# Redesigning a minibinder against the streptococcal protein M6_Spy0554

The target, the probable metallo-hydrolase M6_Spy0554 of Streptococcus pyogenes serotype M6: MPFIFRYSFFNKALIFWYTILMKIYKTINHIAGENTYYLVNDQAVILIDPGSNGQEIISKIKSFEKPLVAILLTHTHYDHIFSLDLVRDAFDHPPVYVSEKEAAWLSSPDDNLSGLGRHDDIINVIARPAENFFKLKQPYQLNGFEFTVLPTPGHSWGGVSFVFHSDELVVTGDALFRETIGRTDLPTSNFEDLITGIRQELFTLPNHYRVYPGHGPSTTICHEKNANPFFH

The starting minibinder, 71 residues long: SAARRRRLRRRLLKKFLALMRSIEENGEDDAETQRLYDEDQAMYNEIEADDPEFFDLAVVAADDDDDDDDD

The two are predicted to dock like this:
């Protein structure tokens, strides 16, 4: 019998942290396999990158039975903003945060890439302006959520990542993926900026931090430093 | 103060997560896991003696409402 489970201190600590810890959930959207994240604490929900499955996203948020207090955008390519206004309209008009560099792209299909000459069934994506621009490398405190916005451009001009130091995790958008990186052959992309930003902002985080990317499975800082082909 | 409690909660969470990682990686009987457990227990006891309401969920919620500004 494990000795730790025999002590009332440890059981109290488990109950306390399970009750108040931020939890992270994910929807994998149909368009592009894009990941929408839900950050949930004891008071509120923050949504990151609302993708194509708008009704599923709305239902998931409602299931937490807590207010949606912010929407954060890692970048503004169409697959990450697809349901932005649908979600805003379904809730108490939560503030939307975006990189100032990409703020105008919300209403521009050419800039958010929904309007490129694709042969896919992608419609133009147009969203209303965001209420807030990120301040880089400064702490945010919103309803018990604590994070810092890290510049990780290169997949897009204004791409950012969100580090939650207390929760030991980082949401990387399309900068860093499990064993790959964001493509850099799109308008405003830059390979050298992306490599530099990942090294400077992400690979300097503690090795055990979990990574939640804009596409694909989660990973860790340690795994990517050791196994990502772009950094060998 | 609310700011002090928030700072202590961050420290406690970091230590608790370190303990949980050690349990997963090394097991409950491992010397490092035992050390982390003892450190955490001592810190919880000290905090609870100083502020008996520290772990009260209503206090946590009130602290989070007050953290937008400046004290």
């Amino acid at each position: 019998m494990p000795f730790i489970f025999r002590y009332s201190f440890f059981n109290k600590a488990l109950i306390f942290w399970y009750t108040i810890l931020m939890k992270i959930y994910k929807t994998i959207n149909h368009i592009a396999g894009e990941n929408t994240y839900y950050l949930v604490n004891d008071q509120a929900v923050i949504l990151i990158d609302p993708g194509s499955n708008g009704q599923e996203i709305i239902s998931k948020i409602k299931s937490f039975e807590k207010p949606l207090v912010a929407i954060l955008l890692t970048h503004t390519h169409y697959d990450h903003i697809f349901s932005l206004d649908l979600v805003r309209d379904a809730f108490d008009h939560p503030p939307v945060y975006v990189s100032e560099k990409e703020a105008a792209w919300l209403s521009s299909p050419d800039d958010n890439l929904s309007g490129l000459g694709r042969h896919d069934d992608i419609i133009n994506v147009i969203a209303r302006p965001a209420e807030n621009f990120f301040k880089l490398k400064q702490p945010y405190q919103l309803n018990g959520f604590e994070f810092t916005v890290l510049p990780t451009p290169g997949h897009s001009w204004g791409g950012v990542s969100f580090v939650f130091h207390s929760d030991e995790l980082v949401v990387t958008g399309d900068a860093l993926f499990r064993e790959t990186i964001g493509r850099t052959d799109l308008p405003t992309s830059n390979f050298e900026d992306l490599i530099t930003g990942i090294r400077q902002e992400l690979f300097t985080l503690p090795n055990h931090y979990r990574v939640y990317p804009g596409h694909g499975p989660s990973t860790t800082i340690c795994h990517e430093k050791n196994a990502n082909p772009f950094f060998h | 103060s609310a700011a002090r409690r928030r700072r202590l909660r961050r420290r406690l969470l970091k230590k608790f997560l370190a303990l949980m990682r050690s349990i997963e990686e090394n097991g409950e009987d491992d010397a490092e896991t035992q050390r982390l457990y003892d450190e955490d227990q001592a810190m919880y006891n000290e905090i609870e003696a100083d502020d008996p309401e520290f772990f009260d969920l209503a206090v946590v919620a009130a602290d989070d409402d007050d953290d937008d500004d400046d004290d």

Let us begin with the site. The target offered a largely hydrophobic helix bearing F9, F10, A13, L14, F16, W17 and I20, preceded by a loop that included F3 through R6. Beside it lay two polar target patches, one around S166, D167 and E168, the other around D42 and Q43.

Every structure and binding effect here was predicted by computation, and none was measured. Each design was built on the best one so far, which we will call the baseline. Residues belong to the binder unless I assign them to the target.

## 1. D40→Y, L57→P, D64→N

D40 rested on target F9, L57 on target F16 and T19, and D64 hydrogen-bonded to target Q43, near the acidic target D42. The binder with these substitutions was predicted to underperform the baseline.

The pose shifted. Y40 and N64 hydrogen-bonded to target W17 and D42 respectively, but P57 lost target F16. Proline lacks a backbone hydrogen-bond donor and may have disturbed helix 3.

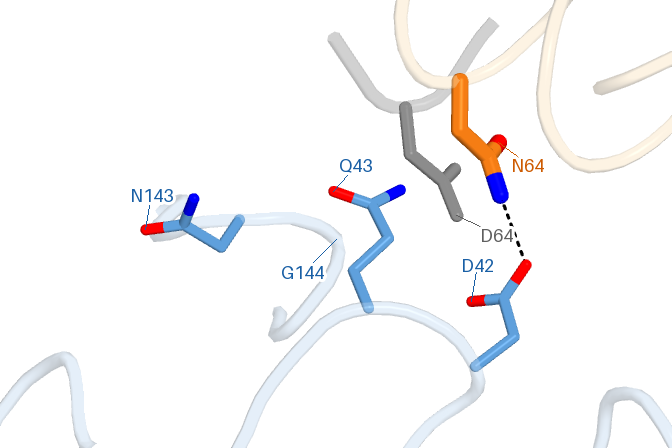
D64→N, with the old side chain gray, the new one orange, and target D42, Q43, N143 and G144 blue. In every panel, a dashed line is a polar contact in that particular model; a bond that most other predictions lack is treated as absent in the text.

## 2. R6→L, M20→Y, D65→T

In helix 1, M20 lay against target F10, while R6 and D65 only grazed the target. Set against the baseline, the prediction came out worse.

Y20 kept target F10, but Y37 lost it. Perhaps the rigid ring crowded a space that flexible methionine had shared.

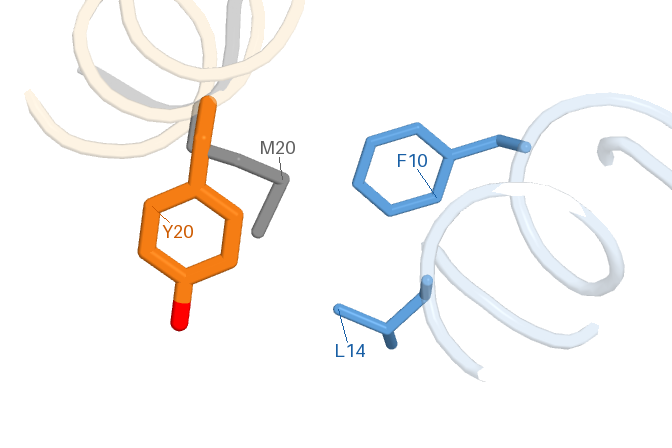
M20→Y beside target F10 and L14.

## 3. L13→A, A61→Q

L13, in helix 1, touched target W17, L21 and S166, and A61 brushed target Q43. For this pair, the model expected binding to hold, and the baseline stayed.

A13 retained only target W17, suggesting that leucine's bulk was dispensable.

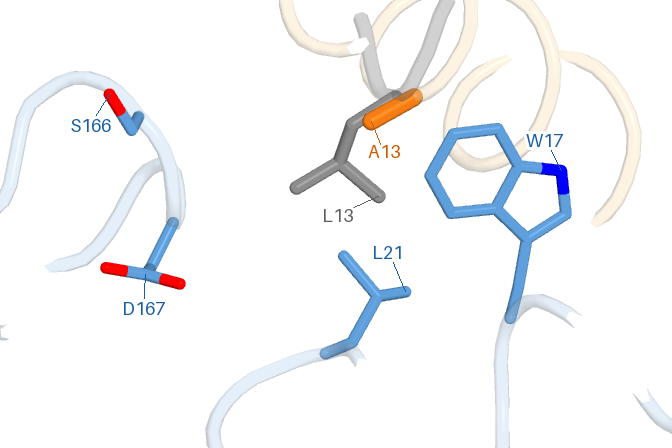
L13→A among target W17, L21, S166 and D167.

## 4. L13→V, Y37→I

Here L13, beside target W17, changed together with Y37, which reached from helix 2 across target F3, I4, Y7, F9 and F10. The variant was predicted to bind less strongly than the baseline.

V13 lost target S166, and I37 kept only target Y7 and F9. Reduced packing may have contributed, as may the modest helix-forming tendency of these beta-branched residues.

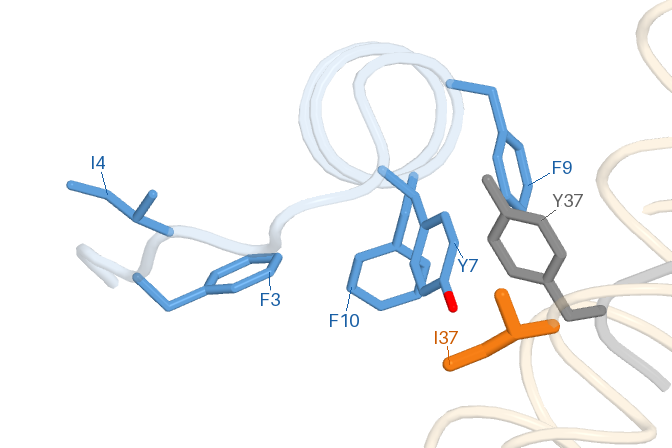
Y37→I with target F3, I4, Y7, F9 and F10.

## 5. Q41→E, D64→N, D67→S

Q41 touched target F9, D64 sat near target D42, and D67 had no lasting partner. The computed verdict was slightly favorable, and all three substitutions entered the baseline.

E41 kept target F9, and N64 still lay against target Q43 and G144. Replacing an acid with a similarly shaped amide plausibly eased repulsion from target D42.

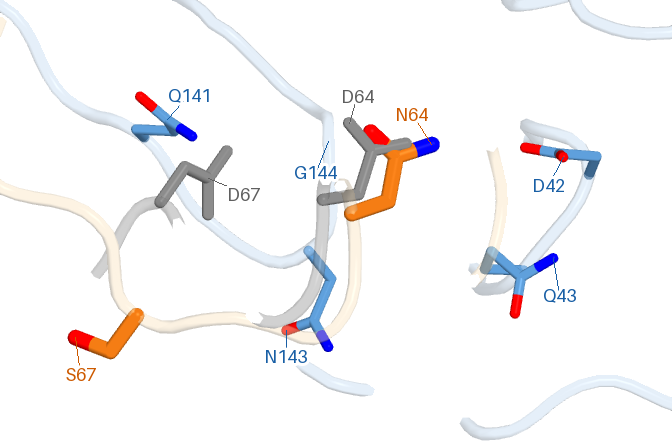
D64→N and D67→S near target D42, Q43, Q141, N143 and G144.

## 6. R9→M, Y37→L, Y44→G

R9 only skimmed the target helix, whereas Y37 covered target F3, Y7, F9 and F10, and Y44 covered target F9 and A13. This binder was predicted to fall far short of the baseline.

It could not be placed reliably. Removing both rings, while putting flexible glycine into helix 2, may have undermined that face.

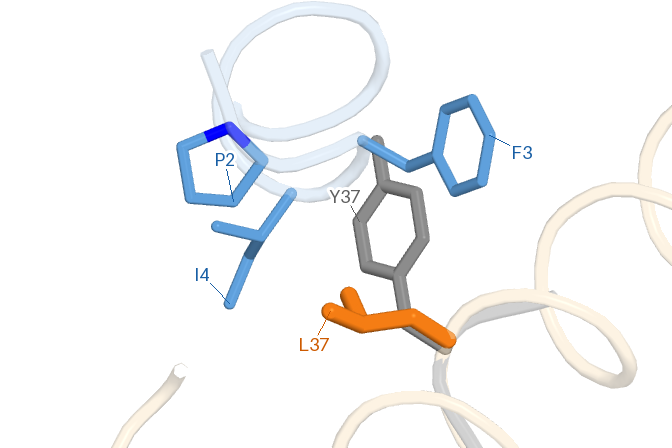
Y37→L near target P2, F3 and I4, with the old binder overlaid on the new pose.

## 7. E28→W, E41→R, F55→K

E28 hydrogen-bonded to the backbone of target F3, E41 touched target F9, and F55 leaned on target F16. Relative to the baseline, the computed result was far worse.

No trustworthy pose emerged, so contacts could not explain it. Putting charged lysine where a ring had met target F16 was one possible cause.

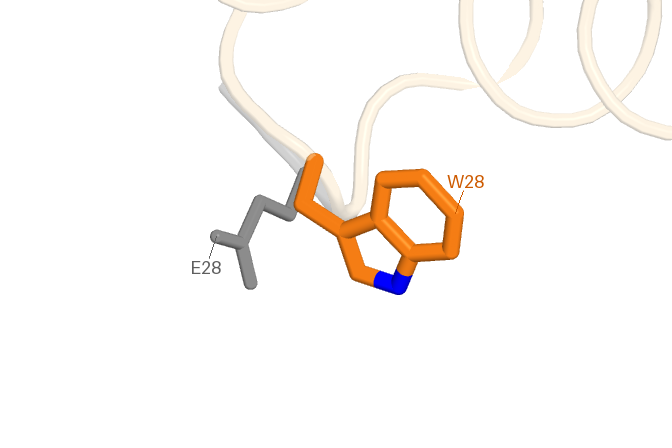
E28→W, with the old binder overlaid on the new pose and no target residue near enough to draw.

## 8. L13→K, D29→A

We return to L13, against target W17, L21 and S166; the loop residue D29 had no regular partner. The model expected binding to rise, and both substitutions were carried forward.

K13 kept the packing on target W17 and L21, adding a hydrogen bond to target S166 and a salt bridge to target D167. Notice how lysine suited this boundary, with its hydrocarbon stem on hydrophobic residues and its charged tip at an acid. A29 remained unengaged, making K13 the likelier contributor, although it was not tested alone.

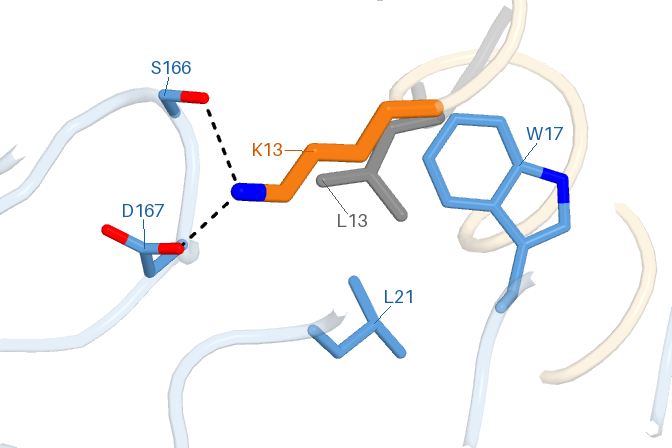
L13→K among target W17, L21, S166 and D167.

## 9. D38→E, V60→L, N64→D

D38 formed a salt bridge with target R6, V60 touched target F16, and N64 grazed target D42 and Q43. Modelled binding to the target was much weaker than the baseline's.

L60 added target I20, but E38 lost the bridge, D64 brought negative charge back beside target D42, and M20 left target F10. The electrostatic costs may have outweighed the added packing.

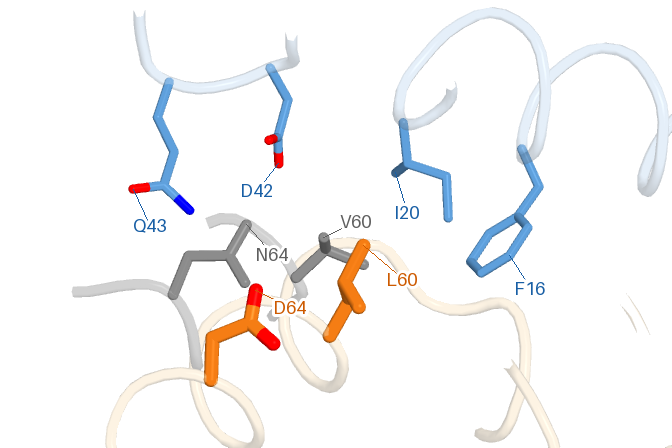
V60→L and N64→D with target F16, I20, D42 and Q43.

## 10. E28→G, Y37→V, A61→E

Y37 touched target F9 and F10 and hydrogen-bonded to the backbone of target R6; E28 and A61 made little or no contact. The predicted effect was neutral, leaving the baseline unchanged.

V37 settled against target F3, I4 and F10, while E61 approached target D42. Repacking may have offset both the missing ring and the like charges, so tyrosine was apparently replaceable in this setting.

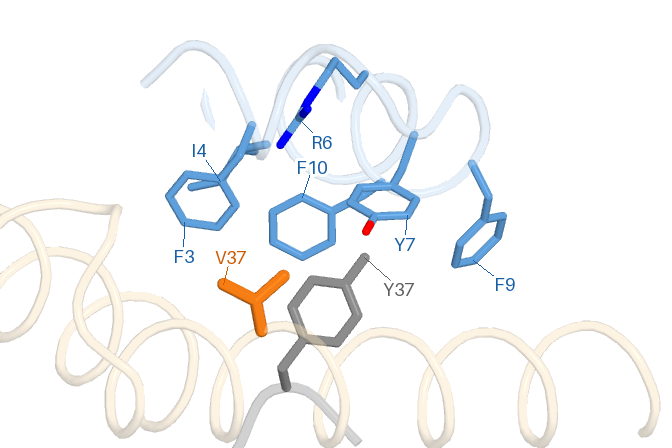
Y37→V with target F3, I4, R6, Y7, F9 and F10.

## 11. L19→M, E41→W

L19 rested on target F10, and E41 on target F9. The resulting binder was expected to trail the baseline by a wide margin.

It adopted a different pose, with M19 on target Y7 and W41 on target Y7, F10 and L14. Bulky tryptophan may have found new packing at the expense of the original fit.

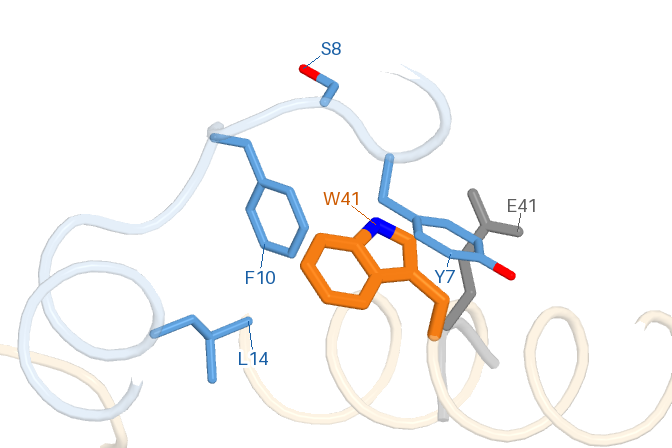
E41→W near target Y7, S8, F10 and L14, with the old binder overlaid on the new pose.

## 12. F16→P, R21→N, D40→Y

The binder's F16 nestled among target A13, L14 and W17. R21 made a salt bridge to target E168 and a hydrogen bond to target H208, while D40 brushed target F9. Compared with the baseline, the prediction was far worse.

The pose shifted, P16 kept only target W17, and N21 lost its partners. Y40 engaged target A13, L14 and W17, but presumably could not compensate for those losses and a proline within helix 1.

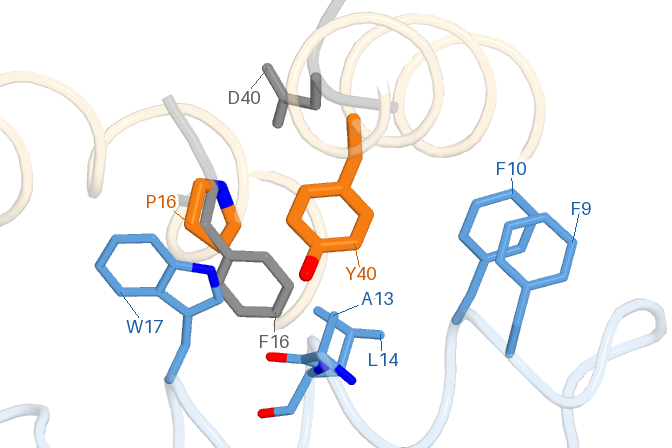
D40→Y and F16→P with target F9, F10, A13, L14 and W17.

## 13. M20→I, D40→Y, Y44→F

M20 touched target F10 and L14, D40 grazed target F9, and Y44 lay on target F9 and A13 while hydrogen-bonding to target W17. Here the model expected binding to fall.

Y40 took over that hydrogen bond, F44 kept only target F9, and I20 scarcely reached its partners. Isoleucine's shorter, branched shape was a plausible liability.

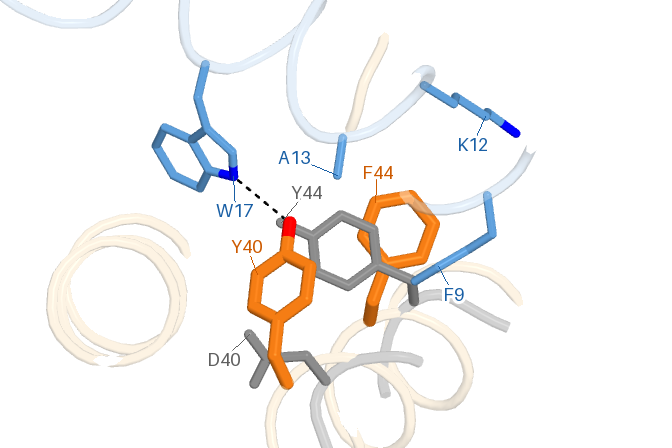
Y44→F and D40→Y beside target F9, K12, A13 and W17.

## 14. K13→L, F16→L, A61→Y

K13 paired with target D167, the binder's F16 touched target A13, L14 and W17, and A61 was free. This variant was predicted to bind far less strongly than the baseline.

Its placement was too uncertain to read contacts. Since earlier designs had docked with L13, suspicion fell on shrinking F16 or enlarging A61.

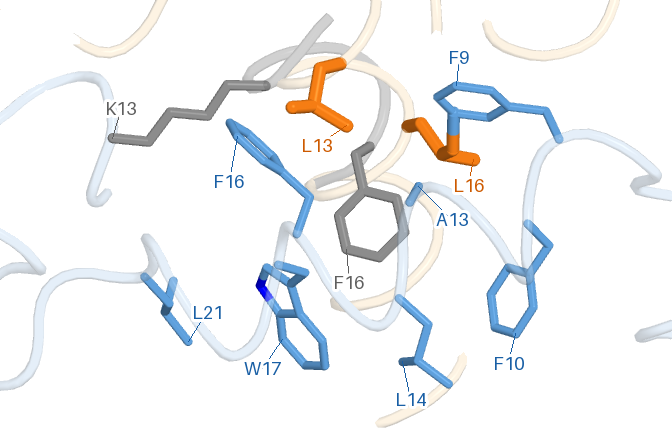
K13→L and F16→L with target F9, F10, A13, L14, F16, W17 and L21.

## 15. R21→S, Y37→I

R21 held target E168 and H208, and Y37 engaged target R6, F9 and F10. The computed call on binding was unfavorable.

S21 reached neither partner, and I37 rested only on target Y7. Losing the salt bridge, the aromatic packing or both could account for the decline.

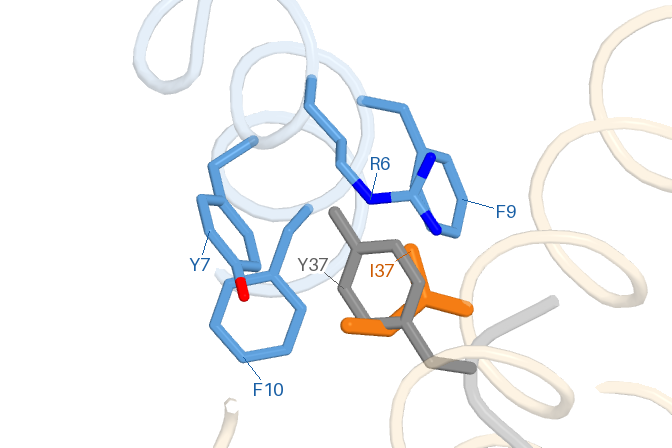
Y37→I near target R6, Y7, F9 and F10.

## 16. E28→K, D40→Y, D65→A

These three acids made only glancing contact, with target F3, F9 and Q43 respectively. The binder with these substitutions was predicted to outbind the baseline, and replaced it.

Y40 packed against target F9 and A13 and took over Y44's hydrogen bond to target W17. Meanwhile K28, I23, T33 and Y37 gathered around target F5. Recall that Y40 had appeared in three losing designs, accompanied by a proline or by changes to M20 and Y44. Those may have masked a benefit, or the gain here may have come from enclosing target F5.

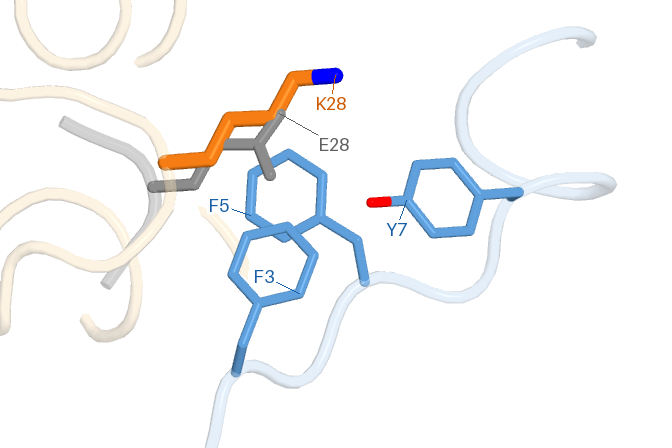
E28→K beside target F3, F5 and Y7.

## 17. K28→M, N64→D, S67→D

K28 lay on target F5, N64 hydrogen-bonded to target D42 and Q43, and S67 skimmed target Q141 and G144. Against the baseline, the modelled result was worse.

The cluster around target F5 came apart, and D64 again faced target D42. Either could have hurt, despite a new hydrogen bond from D67 to the backbone of target N143.

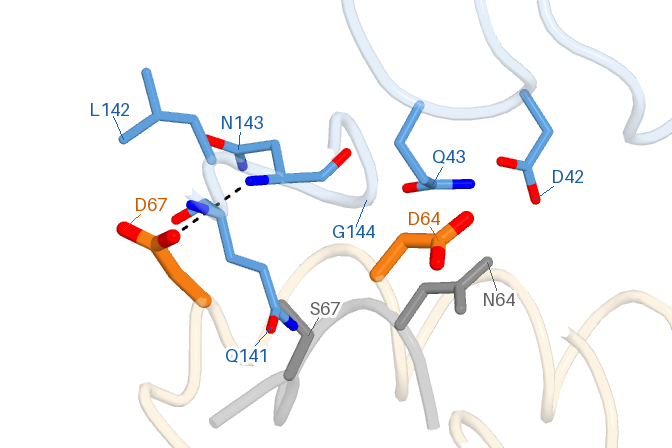
N64→D and S67→D near target D42, Q43, Q141, L142, N143 and G144.

## What this target wants from a binder

Design 16 was the best overall, predicted to bind far better than the start. It carried L13→K, E28→K, D29→A, D40→Y, Q41→E, D64→N, D65→A and D67→S.

Its sequence: SAARRRRLRRRLKKKFLALMRSIEENGKADAETQRLYDEYEAMYNEIEADDPEFFDLAVVAADNADSDDDD

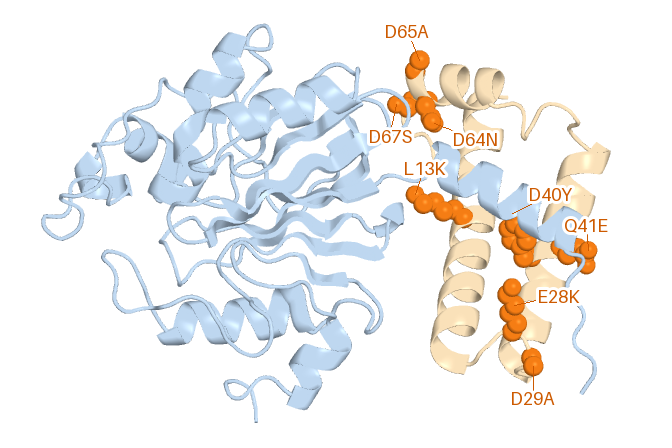
The whole final complex, with the target pale blue, the binder pale orange, and side chains that differ from the start as orange spheres.

So what should we take away? Substitutions always came in groups, so lessons about single positions remain inferences. The predictions favored a hydrophobic grip on the target helix: phenylalanine at binder position 16 against target A13, L14 and W17, flexible methionine at 20 against target F10 and L14, and tyrosines at 37, 40 and 44 around target F9. F55, L57 and V60 covered target F16, while I23, K28, T33 and Y37 surrounded target F5.

At the edges, they favored long, positive side chains at 13 and 21, facing target D167 and E168, and a neutral amide at 64, beside target D42. They disfavored designs that put proline or glycine into the contacting helices, placed tryptophan or arginine at 41, restored the acid at 64, or stripped several aromatic rings from the interface at once.